The target was translation initiation factor 5A from Methanosarcina acetivorans.

Target sequence: MKQQVEVKDLKEGKYVIIDDEACVIKSISKSKPGKHGAAKARVEAIGLFDNQKRSYIGSVANKIYVPIVERKSAQVISITGDIAQLMDMGDFSTFEIVIPDEYKDKVKEGEEVSYITALGKIKLDIRT

Starting minibinder sequence: SDREIEREVRAILRRVERGGPFTRREFERLARRVYLEVTDPEIRARIFQLLWQIQQRLEARERQ

Here is the predicted structure of the unmutated complex.
């Protein structure tokens, strides 16, 4: 799911789609090209799922897509190795996810975890 | 009690395994009840594994 906004409405800490990837906006620089040109924005972002740097440059009047990002809760059904089987408690869907090493001690059977989804991708959202 | 809920869910799984009636809406209500009411972690883990098995069988029925 995505929606269209104007570049002028983007804000640091919010999301944007660059090169078909959901990204977190890290900075926005705007410049006026004097009295003759439309203002331009440089948007620096980090991929939400892959942590890769991306940027966008264009007129503040341009249209750009932003992702619909959802934060959800799931019940941990089972863990096999580094893979957790989860059940979302809103729609009862089940899915598997690889548990990052940094979260191994925080994902336990019978307990609840939070996760983020956007553009068909999923990641654990465990706050420490 | 948590043990009583576990016995209830296990009985439902056996009924579903034999082709007995159990709907998706009843499953959702049961899963929410377990989510809200079962507090013992070991019992909770066992019950969610049973719920997952019930769900798998209901989904298989819908594909037939």
């Amino acid at each position: 799911m995505k929606q269209q906004v104007e570049v002028k409405d983007l804000k640091e800490g919010k999301y944007v789609i660059i090169d078909d990837e959901a990204c977190v906006i890290k900075s926005i620089s705007k410049s006026k090209p004097g009295k003759h040109g439309a203002a331009k924005a440089r948007v620096e972002a980090i991929g939400l799922f892959d942590n890769q740097k991306r940027s966008y440059i264009g007129s503040v009047a341009n249209k750009i897509y932003v992702p619909i990002v959802e934060r959800k809760s799931a019940q941990v059904i089972s863990i096999t190795g580094d893979i957790a089987q989860l059940m979302d408690m809103g729609d009862f869907s089940t899915f598997e996810i690889v548990i990052p090493d940094e979260y191994k001690d925080k994902v336990k059977e019978g307990e609840e975890v939070s996760y983020i989804t956007a553009l068909g991708k999923i990641k654990l959202d465990i706050r420490t | 009690s948590d043990r009583e809920i576990e016995r209830e869910v296990r009985a439902i799984l056996r009924r579903v395994e034999r082709g007995g009636p159990f709907t998706r809406r009843e499953f959702e209500r049961l899963a929410r009840r377990v989510y809200l009411e079962v507090t013992d972690p070991e019992i909770r883990a066992r019950i969610f594994q049973l719920l997952w098995q019930i769900q798998q069988r209901l989904e298989a029925r819908e594909r037939q």

All structures and binding changes below were computed, reflecting how a predictive model judged each interface, and none was measured.

## Mutant 1

Changing binder tryptophan 52 to phenylalanine improved predicted binding, and the mutation was kept. From helix 3, both rings lay against the target's strand residues Ile77, Gln85 and Thr94. The partners were the same, so the smaller ring may simply have fitted this patch better.

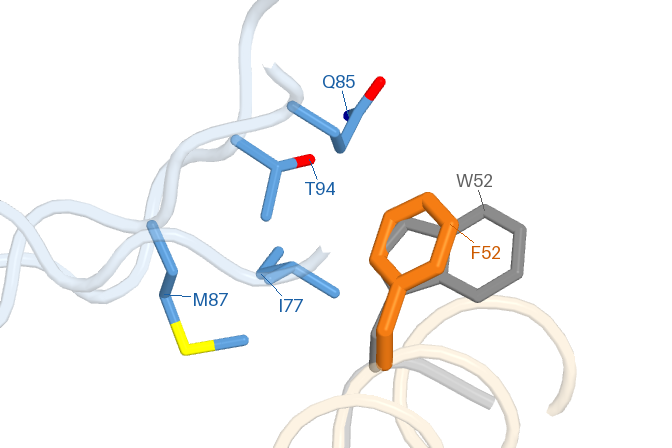
Tryptophan 52 to phenylalanine beside target Ile77, Gln85, Met87 and Thr94, with the old side chain gray, the new one orange and target residues blue. Throughout, dashed lines are the polar contacts of just the one model drawn; the discussion ignores those that don't recur across predictions.

## Mutant 2

Alanine 31 to tyrosine with phenylalanine 48 to histidine was predicted to be severely damaging and was discarded. Binder Ala31, on helix 2, had touched target Phe92, while Phe48, on helix 3, had rested on target Gln75 and Met89. The mutant could not be placed reliably on the target. Crowding at 31 or a more polar ring at 48 could have been responsible.

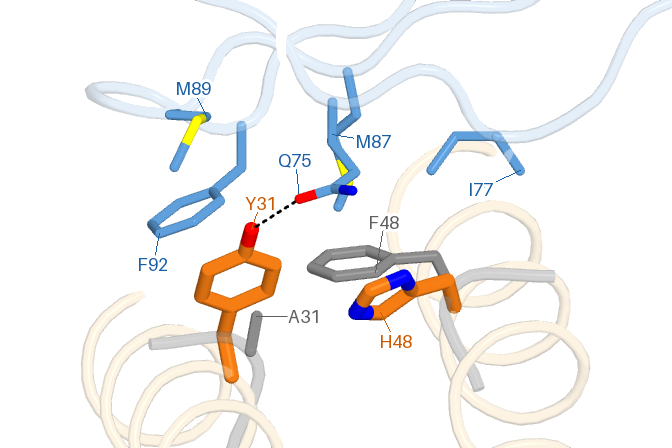
Alanine 31 to tyrosine and phenylalanine 48 to histidine, with target Gln75, Met89 and Phe92.

## Mutant 3

Glutamate 28 to lysine underperformed in silico and was dropped. This helix 2 position still touched target Phe92, but binder Arg44 lost its hydrogen bond to the backbone of target Gly110. Reversing the charge may have shifted the binder subtly.

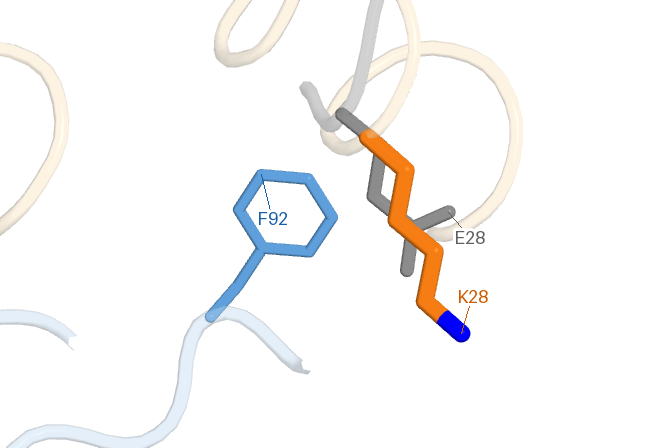
Glutamate 28 to lysine beside target Phe92.

## Mutant 4

With glutamate 28 to arginine, alanine 45 to arginine, phenylalanine 48 to tyrosine and phenylalanine 52 to arginine, predicted affinity was lower, and none was kept. The binder sat differently. Its Arg28 left target Phe92 for Gln75, Gly110 and a salt bridge with Glu112, while position 45 lost target Glu109. Binder Tyr48 and Arg52 moved onto target Phe92, with Arg52 also bonding to the Asp91 backbone. The new polar contacts apparently did not make up for the original aromatic packing.

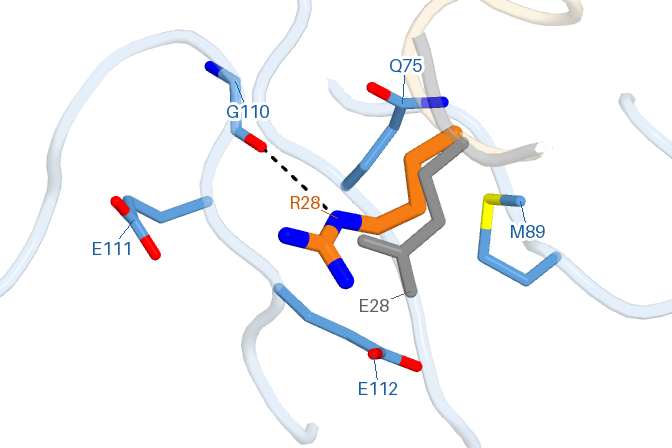
Glutamate 28 to arginine near target Gln75, Gly110 and Glu112, with the old binder overlaid on the new pose.

## Mutant 5

Glutamate 28 to glutamine plus tyrosine 35 to lysine was predicted to be advantageous and became the best design so far. Binder Gln28 traded contact with target Phe92 for a hydrogen bond to the Asp91 backbone. Binder Tyr35 had touched target Met89 and bonded to Glu112, whereas Lys35 bonded to the Met89 backbone and lay along Met89 and Phe92.

Binder Arg44 exchanged its bonds to target Gln75 and Gly110 for a salt bridge with Glu112. Binder Ala45 reached target Gly110 and Phe52 reached Met87, although Phe27 loosened from Phe92. Helix 2 may have benefited from offering hydrogen bond donors to the target's loop, but neither mutation was tested alone.

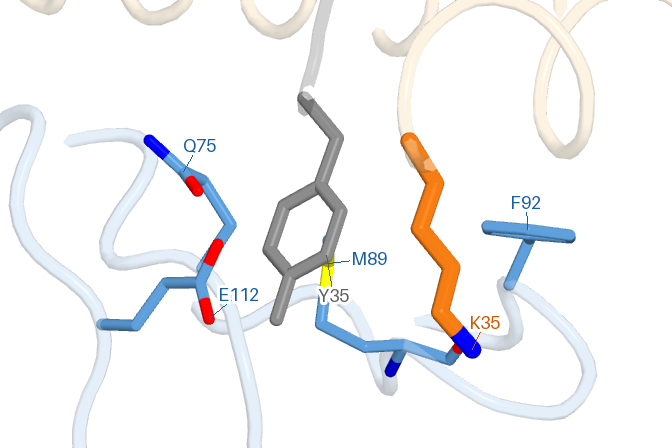
Tyrosine 35 to lysine among target Gln75, Met89, Phe92 and Glu112.

## Mutant 6

Alanine 31 to tyrosine with phenylalanine 52 to arginine sharply reduced predicted binding, and the pair was rejected. No dependable arrangement of the complex emerged. Tyrosine may have crowded target Phe92, and arginine put a charge where the binder's ring had covered target Ile77 and Met87.

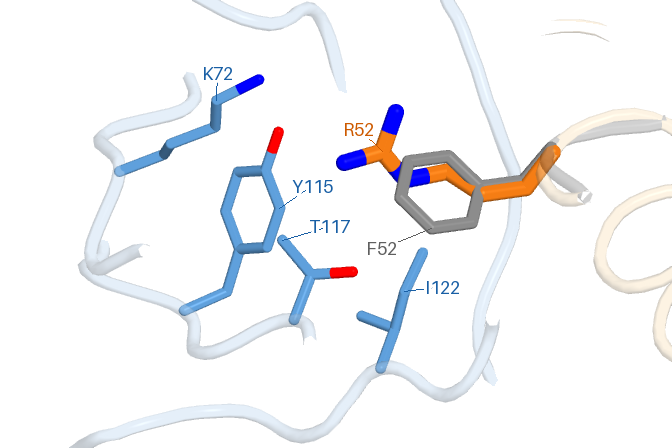
Phenylalanine 52 to arginine near target Lys72, Tyr115, Thr117 and Ile122, with the old binder overlaid on the new pose.

## Mutant 7

Alanine 11 to arginine, isoleucine 12 to valine, arginine 29 to alanine and glutamine 53 to arginine were together predicted to be neutral and were not retained. These positions, spread over all three helices, had no consistent target contact before or after. Binder Phe52 lost target Met87 at no evident cost.

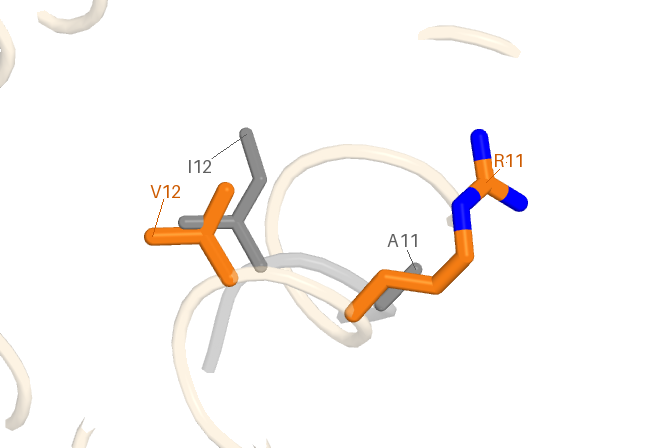
Alanine 11 to arginine and isoleucine 12 to valine, with no target residue near enough to draw.

## Mutant 8

Leucine 36 to aspartate, glutamate 42 to arginine, glutamine 49 to lysine and glutamate 62 to alanine gave slightly higher predicted affinity, and all were carried forward. Only position 49, on helix 3, met the target. Glutamine had bonded to the backbone of target Ile77, whereas lysine lay against Ile77 and formed a salt bridge with Glu109. That charge pairing plausibly explained the small gain, though it was not isolated.

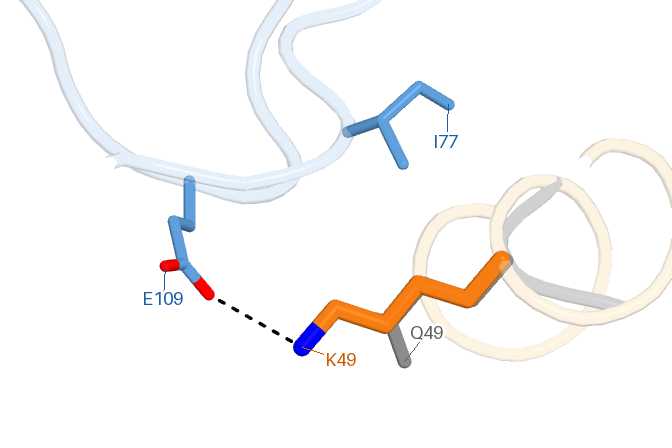
Glutamine 49 to lysine beside target Ile77 and Glu109.

## Mutant 9

The combination of phenylalanine 27 to tyrosine, alanine 31 to glycine, arginine 44 to histidine and glutamine 55 to histidine was predicted to be deleterious and was set aside. Binder Tyr27 gained a hydrogen bond to the target's Phe92 backbone, while position 55 lost its own but stayed bonded to Thr94. Binder Gly31 only grazed Phe92, His44 lacked the salt bridge to target Glu112, and Gln28 released target Asp91. These losses, perhaps with glycine's poor helix formation, seemed to outweigh the gains.

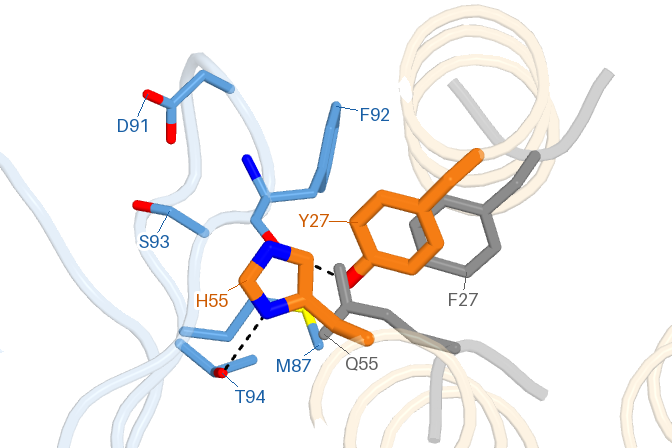
Glutamine 55 to histidine and phenylalanine 27 to tyrosine, with target Phe92, Ser93 and Thr94.

## Mutant 10

Glutamine 28 to histidine, lysine 35 to valine, arginine 44 to isoleucine and glutamine 55 to leucine left predicted binding unchanged, so the best design so far stood. All four positions lost their polar bonds. Instead, binder His28 lay against target Phe92, Val35 against Met89 and Phe92, and Ile44 against Gln75, while Leu55 made only glancing contact. Packing may have compensated, or those bonds contributed little.

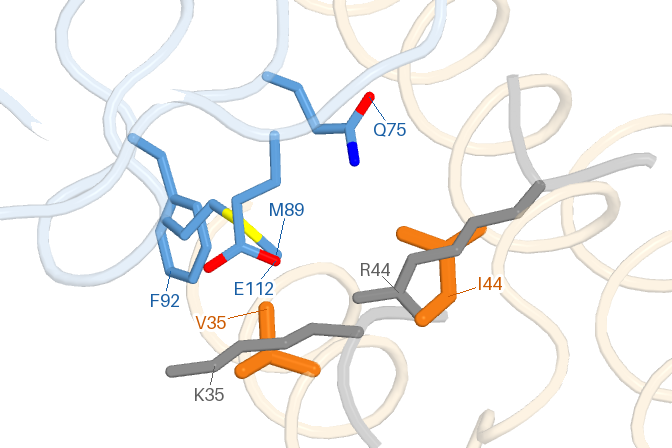
Lysine 35 to valine and arginine 44 to isoleucine, with target Gln75, Met89, Phe92 and Glu112.

## Mutant 11

Glutamine 55 to methionine reduced predicted binding and was not kept. From helix 3, glutamine had hydrogen bonded to target Thr94 and the Phe92 backbone. Methionine only brushed these residues, offering little packing in return.

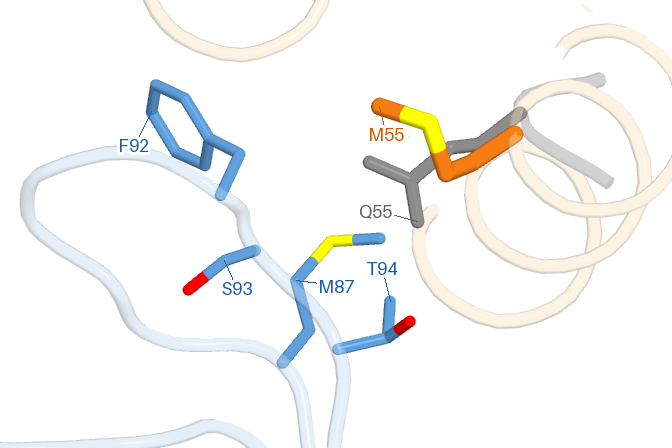
Glutamine 55 to methionine near target Met87, Phe92, Ser93 and Thr94.

## Mutant 12

Glutamine 55 to leucine was predicted to be tolerated, with no gain, so glutamine stayed. Leucine lost the same hydrogen bonds as methionine, so their loss alone could not explain the previous result. Here binder Phe27 settled onto target Met87 and Phe92, and Gln28 onto Phe92, although Gln28 and Lys35 lost their bonds to the target backbone. The added packing may have offset the losses.

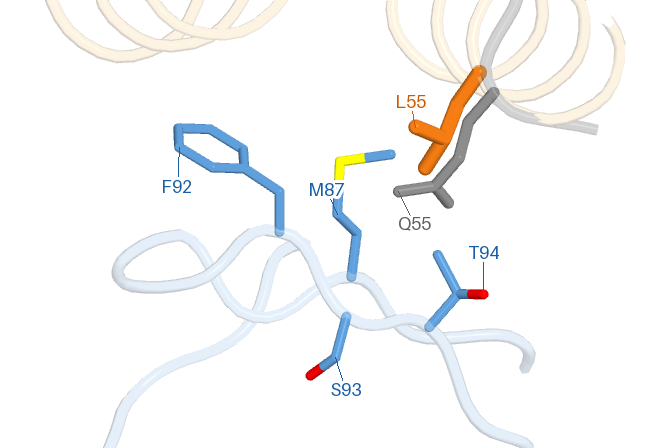
Glutamine 55 to leucine near target Met87, Phe92, Ser93 and Thr94.

## Mutant 13

After arginine 15 to leucine, aspartate 36 to phenylalanine, glutamate 37 to arginine and glutamate 59 to isoleucine, predicted affinity was about the same, and none was adopted. Neither the old nor the new side chains held a target contact. Binder Lys35 slipped off target Phe92 and Gln55 lost its bond to target Thr94, without apparent penalty.

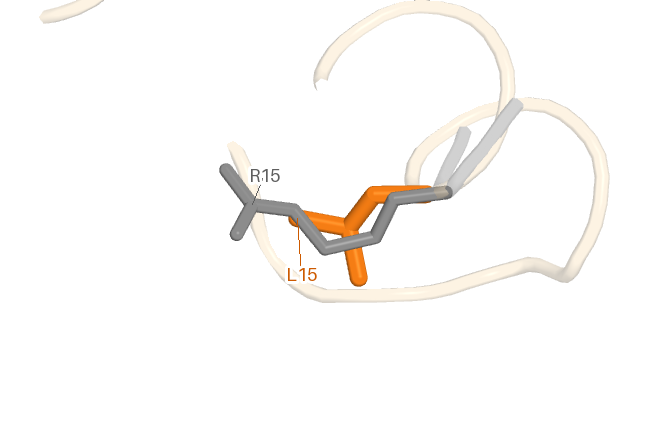
Arginine 15 to leucine, with no target residue near enough to draw.

## Mutant 14

Phenylalanine 52 to tyrosine with glutamine 53 to arginine was predicted to be neutral and was not carried forward. Binder Tyr52 still covered target Ile77 and Thr94 and now hydrogen bonded to Gln85, but lost Met87, seemingly an even trade. Position 53 remained out of steady contact.

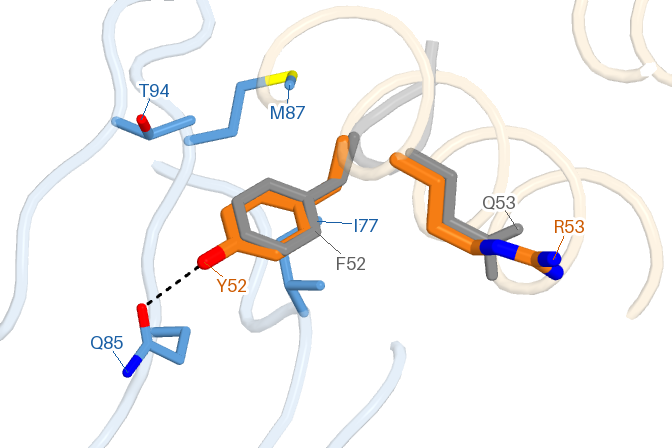
Phenylalanine 52 to tyrosine and glutamine 53 to arginine, with target Ile77, Gln85, Met87 and Thr94.

## Mutant 15

Glutamine 28 to phenylalanine, alanine 31 to valine, phenylalanine 48 to tyrosine and phenylalanine 52 to arginine together underperformed badly in silico and were discarded. The binder's placement was too uncertain to assign contacts. Extra bulk near target Asp91 and Phe92 and more polar side chains over target Met87 were both plausible causes.

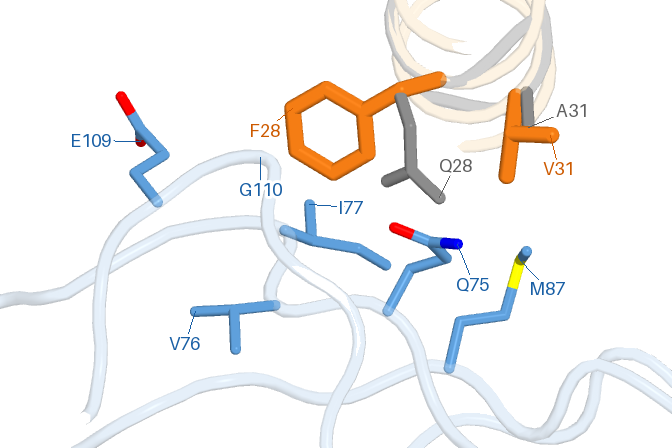
Glutamine 28 to phenylalanine and alanine 31 to valine near target Gln75, Ile77, Met87 and Glu109, with the old binder overlaid on the new pose.

## Overall design

Mutant 8 was the best overall, with predicted binding far better than at the start. It carried Gln28, Lys35, Asp36, Arg42, Lys49, Phe52 and Ala62.

Final sequence: SDREIEREVRAILRRVERGGPFTRREFQRLARRVKDEVTDPRIRARIFKLLFQIQQRLEARARQ

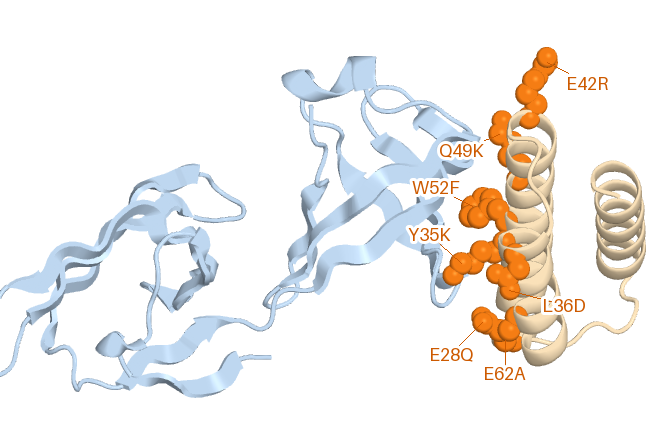
The final complex, with the target pale blue, the binder pale orange and side chains that differ from the start as orange spheres.

The predictions favored an aromatic core on helix 3, with binder Phe48 over target Gln75, Met87 and Met89, and Phe52 over target Ile77, Gln85, Met87 and Thr94. At 52, phenylalanine beat tryptophan, and tyrosine appeared acceptable. On helix 2, the small Ala31 and its neighbor Arg32 accommodated target Phe92.

Around this core, the favored design had binder Gln28 and Lys35 bonding to the target's loop backbone, Arg44 and Lys49 pairing with target Glu112 and Glu109, and Gln55 bonding to target Phe92 and Thr94. Several of these polar contacts could be exchanged for packing, and mutants altered only outside the interface made little difference.

The predictions disfavored lysine at 28 and methionine at 55. Larger residues at 31, more polar rings at 48 and arginine at 52 also looked worth avoiding, although each appeared only alongside other mutations.